# Substitutions in a minibinder against the archaeal protein ENN11_01665

The target was ENN11_01665, a small archaeal protein of the UPF0235 family.

Target sequence: MYSKAISETGDGVLIDVMVVPNSKETAMEWDPWRSRVRVKVRARPAKGKANEEVVEVFSSVGPSRIIRGHRSREKTVLIEASPDEVTSFLASYLQKS

Starting sequence of the 75-residue helical minibinder: HEEFSELERIFIRFIRDARQEIRDARRLLEQVLASGEASAEEIQDIRDKLEDARDNLQDLYEENPELGRYVEENQ

In silico complex, binder last:
Amino acid sequence: MYSKAISETGDGVLIDVMVVPNSKETAMEWDPWRSRVRVKVRARPAKGKANEEVVEVFSSVGPSRIIRGHRSREKTVLIEASPDEVTSFLASYLQKS
Amino acid sequence: HEEFSELERIFIRFIRDARQEIRDARRLLEQVLASGEASAEEIQDIRDKLEDARDNLQDLYEENPELGRYVEENQ
């Protein structure tokens, strides 16, 4: 399902996200209509604070950076990690019963 | 005979997508301004989308100037 937001490359894994700033908590949700992982961050959208928090969230998996959408809510993040590592990380957040 | 890495091909796609998004937003903006039927909020949404696309393209060009030139030359 969220595999549509994930692309494997020789340099790592790309994740298409939609950033939701000003949230009470750090969270992730699947957005099937946009085919993006919705990433809720506490930071306000100003001065790159939301970008820093987005990168920090994914950096727990591997070195990460935004490669598209620095000034847009719709971003692509490159994570230097294996697809299995990224998938396990996302499952821990996107799991629902 | 030119070869691009997988990541370079992805950046080329991003650049082409951003360029197309700018063209589409400009066209839409012209249409709604000419019609006079769009609300100020609808017009501002289109302007915001155009600004976002321009900013995104600028970021891509700054990070990948060689690829930016390639895309401009191979339109």
């Amino acid at each position: 399902m969220y595999s549509k937001a994930i692309s494997e490359t020789g340099d790592g894994v790309l994740i298409d996200v939609m950033v939701v700033p000003n949230s009470k908590e750090t969270a992730m949700e699947w957005d099937p209509w946009r085919s993006r992982v919705r990433v809720k961050v506490r930071a306000r959208p100003a001065k790159g604070k939301a970008n820093e928090e987005v990168v920090e969230v994914f950096s727990s998996v591997g070195p990460s950076r935004i490669i598209r959408g620095h000034r847009s809510r719709e971003k692509t993040v490159l994570i230097e990690a294996s697809p299995d590592e990224v998938t396990s990380f996302l499952a821990s957040y996107l799991q629902k019963s | 005979h030119e070869e691009f890495s997988e990541l370079e091909r992805i950046f080329i796609r991003f650049i082409r997508d951003a360029r197309q998004e700018i063209r589409d937003a400009r066209r839409l903006l012209e249409q709604v301004l000419a019609s006079g039927e769009a609300s100020a909020e609808e017009i501002q949404d289109i302007r915001d989308k155009l600004e976002d696309a321009r900013d995104n393209l600028q970021d891509l060009y700054e990070e990948n100037p060689e690829l930016g030139r390639y895309v401009e030359e191979n339109q």

The site on the target combined strands and loops. It included a basic stretch from Ile67 to Thr76, with a loop running from Gly69 to Arg73, another loop bearing Trp33 and Arg34, and a patch around Thr9, Gly10 and Leu14. All structures and outcomes here were computed rather than measured, and real binding may differ.

## Binder helix 1 and the later turns of helix 2

The starting design, which served as the first lead, had no reliable placement on the target. Trial 1 made E6T, L7M and F11W in helix 1, where the old residues therefore had no assignable contacts. The variant came out behind in the prediction. It was not reliably placed either, so no contact explained the difference.

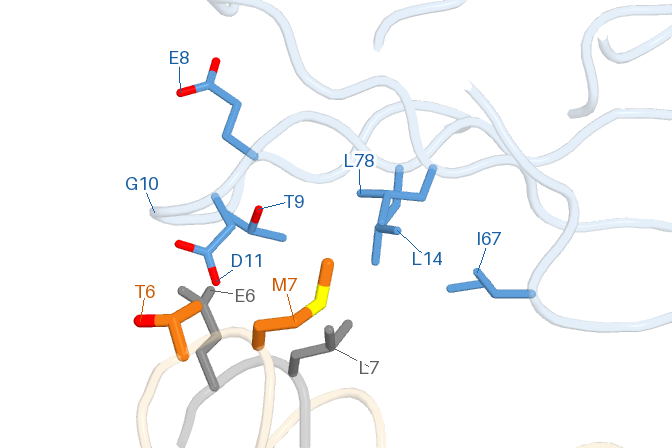
Binder substitutions L7M and E6T, with old side chains gray, new ones orange, and target residues including Thr9, Leu14 and Ile67 blue. Throughout, dashed lines are the polar contacts of just the one model drawn; the text follows the consensus of the predictions, so the two can differ.

Trial 2 paired E6Q with F14E, removing one negative charge from helix 1 and putting another in place of an aromatic ring. Predicted affinity decreased relative to the start, and the binding mode remained undefined.

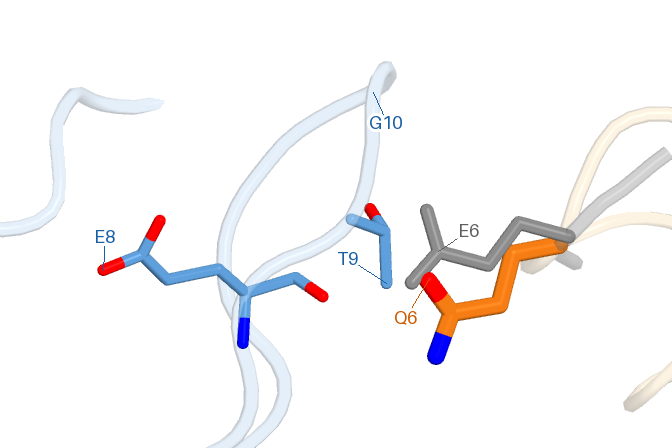
E6Q with target Glu8, Thr9 and Gly10.

In trial 3, E6L and D59K replaced an acid on each helix of the starting design, one with a hydrophobic residue and the other with a base. This design also fell behind in the prediction, again without a pose that could be interpreted.

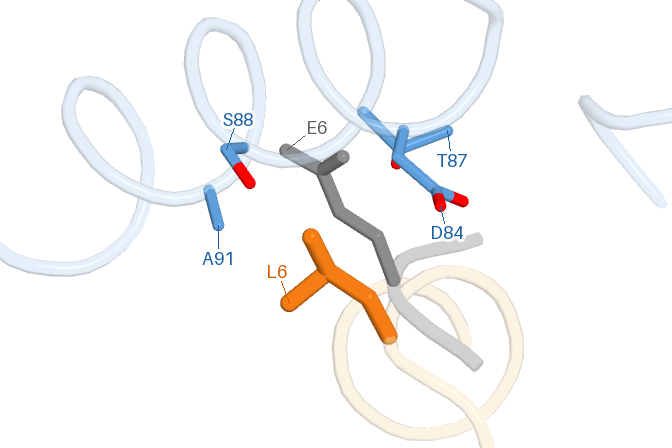
E6L in an overlay of the designs, with target Asp84, Thr87, Ser88 and Ala91.

Trial 4 changed only helix 2 of the starting design, through E41A, Q58E and D59E. Predicted affinity increased, and all three substitutions passed into the current lead. The binder now had a defined pose. Its Glu59 lay against target His70, hydrogen-bonded to that residue's side chain and backbone, and formed a salt bridge with target Arg71. Binder Glu58 only grazed the same arginine, and Ala41 made no consistent contact. The extra methylene at position 59 plausibly brought the carboxylate within reach of the loop, although this trial did not isolate it.

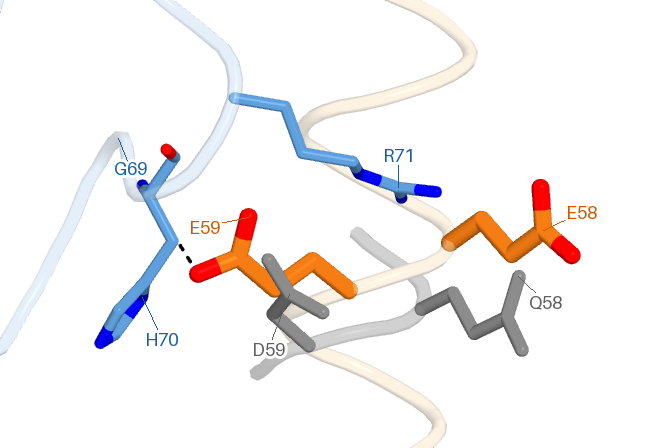
D59E and Q58E with target Gly69, His70 and Arg71.

## The target's Ile67 strand and His70 loop

Trial 5 combined L7A, F14W and E63D. In the current lead, Phe14 rested on target Ile67, Arg68 and Thr76, while Leu7 brushed target Arg65 and Glu63 brushed target His70. The variant came out far behind in the prediction and lost its defined pose. An indole may have been too bulky for the phenyl ring's place, but the two shortened side chains could also have contributed.

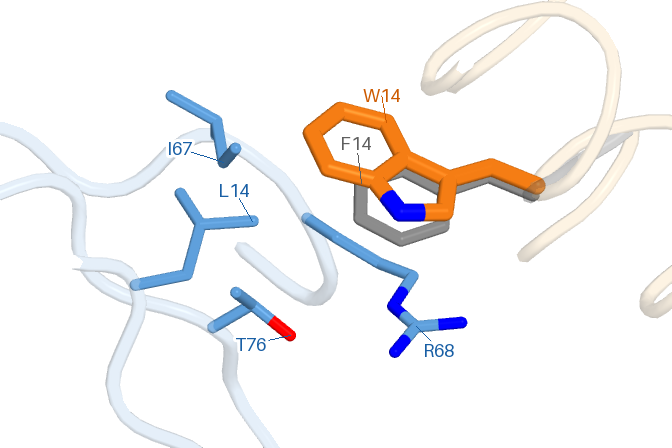
F14W in an overlay, with target Leu14, Ile67, Arg68 and Thr76.

D17F and E59L made two acidic positions hydrophobic in trial 6. Binder Asp17 had only marginal contact with target Arg68, whereas Glu59 held target His70 and Arg71. Predicted affinity decreased, and no dependable pose emerged. Leucine cannot reproduce a carboxylate's hydrogen bonds or ion pairing, which was a likely part of the cost.

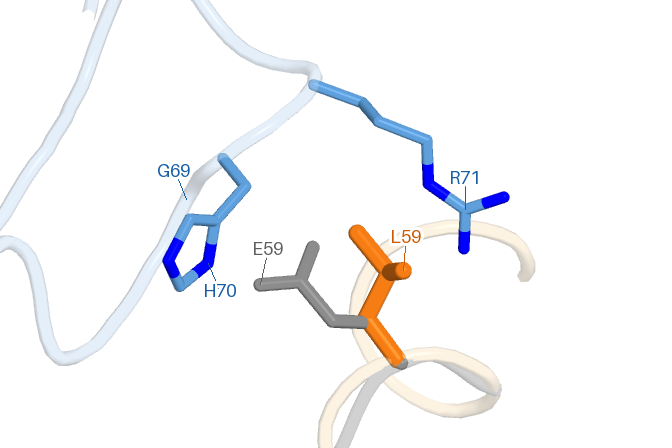
E59L in an overlay, with target Gly69, His70 and Arg71.

Trial 7 introduced R54K, E59R and E63Q. Of the binder residues replaced, only Glu59 was closely engaged; Arg54 had no regular partner and Glu63 just reached target His70. In the prediction the variant came out behind, with its placement unresolved. A positive charge at position 59 would be expected to suit the neighborhood of target Arg71 poorly, though it was not tested alone.

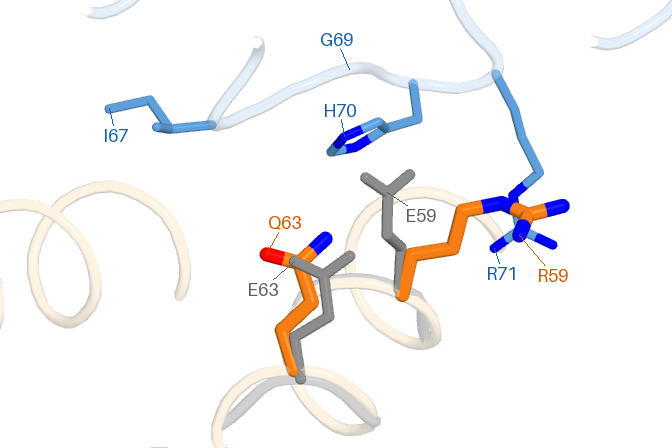
E59R and E63Q in an overlay, with target Ile67, Gly69, His70 and Arg71.

Trial 8 made the single substitution F14Y, adding a hydroxyl to the ring that sat on target Ile67, Arg68 and Thr76. Predicted affinity decreased, and the pose became uncertain. This surface may have offered the hydroxyl too little room or no hydrogen-bonding partner; a tight fit would also agree with the tryptophan result.

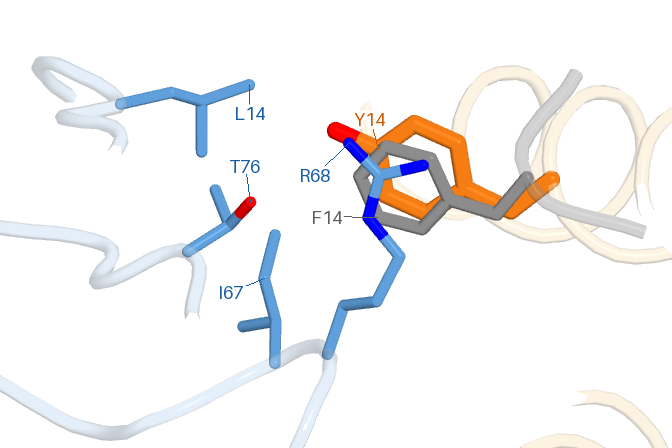
F14Y with target Leu14, Ile67, Arg68 and Thr76.

## Around target Trp33, His70 and Thr9

Trial 9 tested K49H on helix 2, where the lysine had made no persistent contact with the target. This design came out far ahead in the prediction and became the current lead. His49 packed against target Trp33 and Glu74 and hydrogen-bonded to the glutamate. The pose shifted, bringing binder Leu28 and Asp45 onto the tryptophan as well, though it also put binder Glu21 near the like charge of target Glu74. The imidazole probably suited this spot because it offered both a flat face for packing and a nitrogen for hydrogen bonding, with less flexibility than lysine.

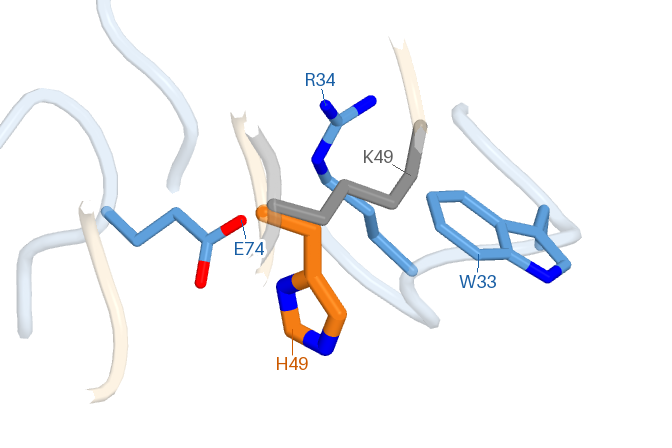
K49H in an overlay, with target Trp33, Arg34 and Glu74.

Trial 10 brought together E6Q and E59D. Binder Glu6 lay on target Thr9 and hydrogen-bonded to the Gly10 backbone, close to the negative charge of target Asp11. Binder Glu59 bonded to the target backbone from Gly69 to Arg71 and to the His70 and Arg71 side chains. Predicted affinity decreased sharply, leaving no trustworthy pose. Aspartate kept the charge but may have been too short to reach the loop; the share due to E6Q could not be separated.

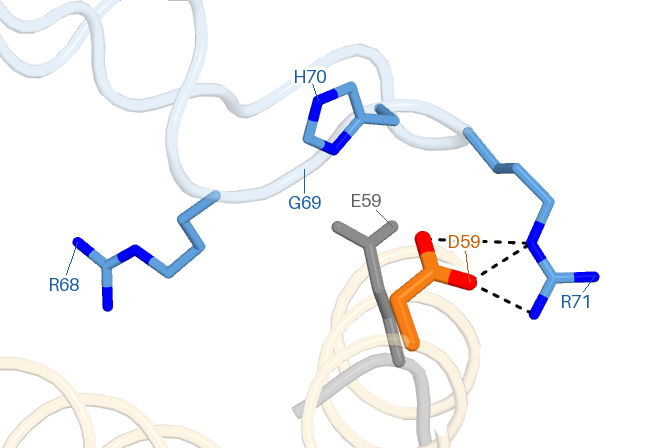
E59D with target Arg68, Gly69, His70 and Arg71.

In trial 11, E6L replaced the glutamate beside target Thr9 and Gly10, and H49N replaced the histidine on target Trp33 and Glu74. The variant landed far behind in the prediction and could not be placed reliably. Either substitution could have been responsible, since leucine lacks a hydrogen-bonding side chain and asparagine lacks a ring.

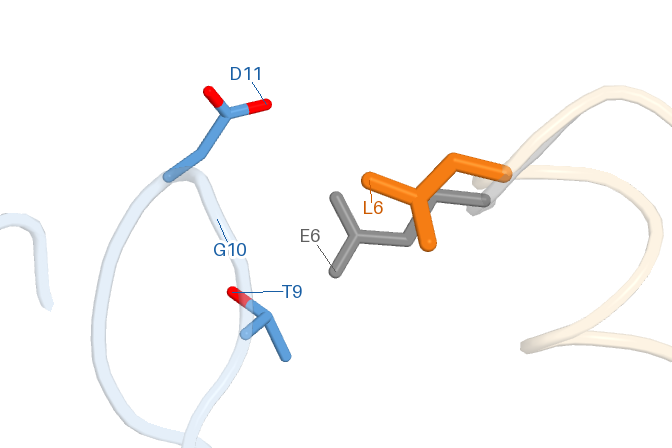
E6L in an overlay, with target Thr9, Gly10 and Asp11.

## Binder helix 2 along target Gly69 to Glu74

Trial 12 made E42Q and D55F. Binder Glu42 had no lasting target contact, and Asp55 only skimmed target Arg71 and Ser72. Predicted affinity increased, so both substitutions joined the current lead. Neither new side chain engaged the target more than the old one. Elsewhere, the backbone of binder Asp48 gained a hydrogen bond to target Arg73, and binder Asp52 exchanged its hydrogen bond to target Ser72 for packing. Binder Glu59 lost its salt bridge with target Arg71 and its hydrogen bond to that residue's backbone. These mixed changes did not clearly explain the gain.

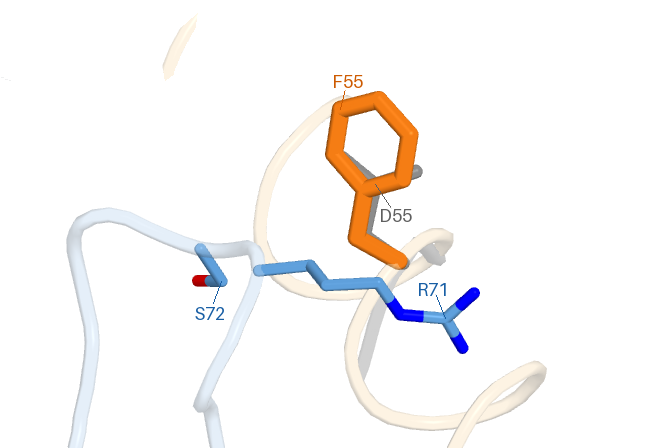
D55F with target Arg71 and Ser72.

E6Q, F14K and N56E followed in trial 13. Binder Glu6 still contacted target Thr9 and Gly10, Phe14 covered the target's Ile67 patch, and Asn56 hydrogen-bonded to target Ser72 and the Glu74 backbone. There was a large decrease in predicted affinity, with no clear pose. Lysine would have put a positive charge by target Arg68, and glutamate would have removed the amide's ability to donate a hydrogen bond. Both were plausible costs, but neither was isolated.

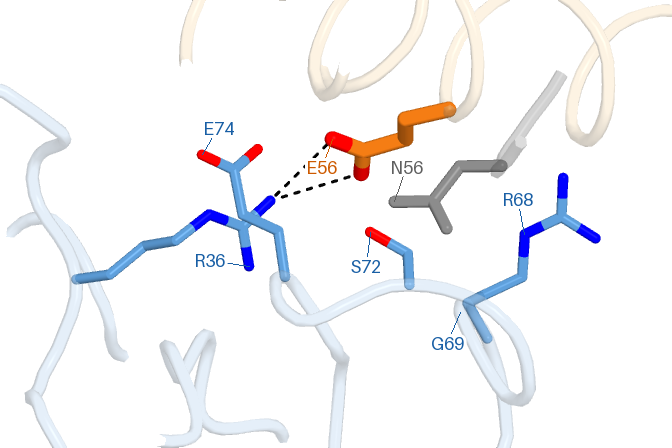
N56E with target residues including Arg68, Ser72 and Glu74.

Trial 14 combined F14Y, H49A and D52E. Binder Asp52 lay along target Ser72, Arg73 and Glu74, forming a salt bridge with the arginine and a hydrogen bond to its backbone. Binder Phe14 and His49 occupied their patches at target Ile67 and Trp33. The prediction put this variant far behind and gave it no settled pose. Tyrosine had already been unfavorable alone, and removing the imidazole or lengthening the acid may have added to the loss.

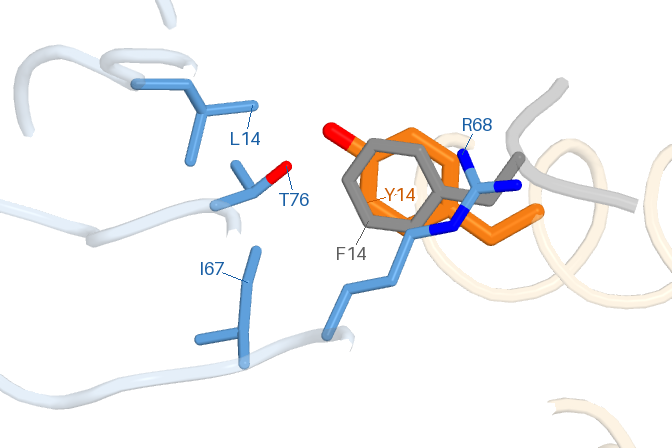
F14Y alongside target Leu14, Ile67, Arg68 and Thr76.

In trial 15, H49K restored the original lysine in place of the ring on target Trp33, while D52E lengthened the acid paired with target Arg73. Predicted affinity decreased greatly, and the binding mode was no longer defined. The reversion probably gave up the benefit seen in trial 9, so the result said little about glutamate at position 52 by itself.

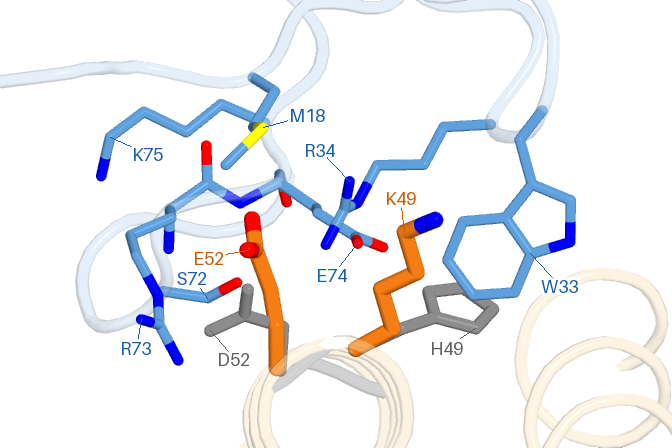
D52E and H49K in an overlay, with target residues including Trp33, Arg73 and Glu74.

Trial 16 shortened two side chains through F11V and E59A. Binder Phe11 had glancing contact with target Ile67, while Glu59 packed against and hydrogen-bonded to target Gly69 and His70. The design came out far behind in the prediction, in a shifted pose. Val11 made no stable contact, and Ala59 kept only packing on target His70. Binder Asp52 and Phe55 settled onto target Arg71, and Asn56 onto target Gly69, but Leu28 and Asp45 left target Trp33. Losing the carboxylate's hydrogen bonds may have let the binder slide, though F11V could have contributed.

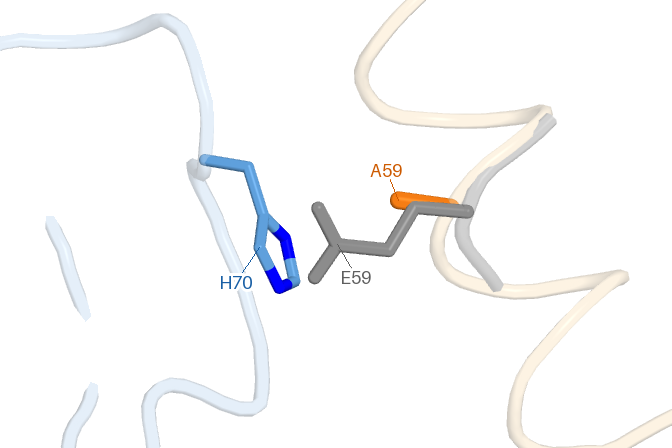
E59A in an overlay, with target His70.

Trial 17 examined D52Q alone, replacing the acid that paired with target Arg73 while sitting near the like charge of target Glu74. Predicted affinity decreased steeply. Gln52 still packed on both residues and hydrogen-bonded to target Ser72 and the Arg73 backbone, but the salt bridge was gone. Binder Asp48 also lost its packing and hydrogen bond with target Arg73, and Asp45 its packing on target Trp33. A short acid beside the arginine apparently mattered more than relief from the nearby repulsion, a reading consistent with both D52E variants.

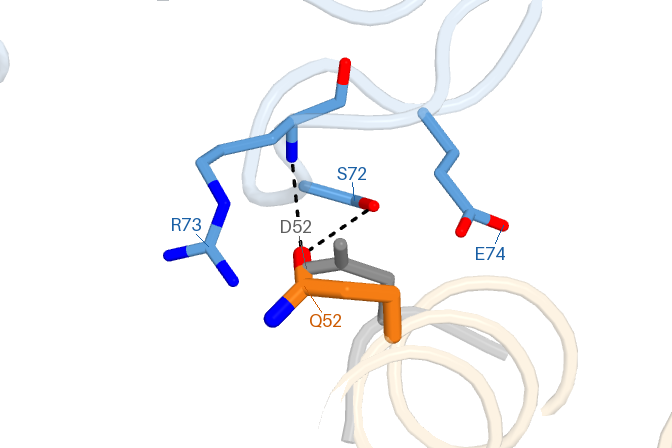
D52Q with target Ser72, Arg73 and Glu74.

Trial 18 made only E59S, putting a small hydroxyl side chain where glutamate had held target Gly69 and His70. It came out far behind in the prediction, without a credible pose. Serine can form hydrogen bonds, but this position seemed to need both length and a carboxylate, a combination that none of the alternatives tried there supplied.

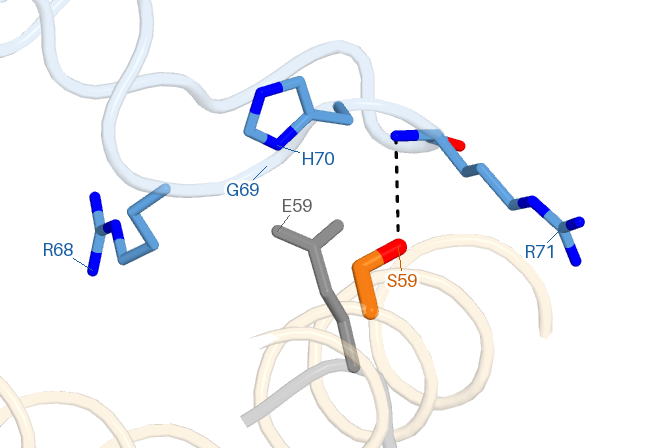
E59S with target Arg68, Gly69, His70 and Arg71.

## The whole interface

The best design overall came from trial 12 and carried E41A, E42Q, K49H, D55F, Q58E and D59E. It stood far ahead of the start in the prediction, with a confidently modelled interface.

Final sequence: HEEFSELERIFIRFIRDARQEIRDARRLLEQVLASGEASAAQIQDIRDHLEDARFNLEELYEENPELGRYVEENQ

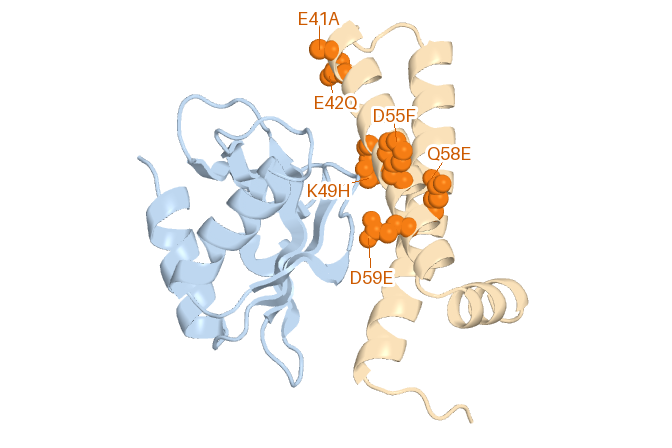
The final complex, with the target pale blue, the binder pale orange, and side chains that differ from the start as orange spheres.

The predictions favored a binder whose helix 2 presented three particular side chains: a histidine at 49 against target Trp33 and Glu74, an aspartate at 52 paired with target Arg73, and a glutamate at 59 reaching the backbone of target Gly69 and His70. On helix 1 they favored phenylalanine at 14, lying on target Ile67, Arg68 and Thr76. Each preference had support from a single substitution.

Other positions rested mainly on modelled contacts. Binder Leu28, Asp45 and Ile46 packed around target Trp33. Binder acids met target arginines, with Asp45 at Arg34, Asp48 and Glu51 at Arg73, and Glu62 at Arg71. Binder Asn56 hydrogen-bonded to target Ser72 and the Glu74 backbone, while Glu6 and Ile10 covered the target's Thr9 patch.

The predictions disfavored designs that enlarged or charged position 14, gave up the ring at 49, neutralized the acid at 52, or shortened, neutralized or reversed the acid at 59. Against this basic site, they favored negative charge on side chains of the appropriate length, supported by closely fitting rings.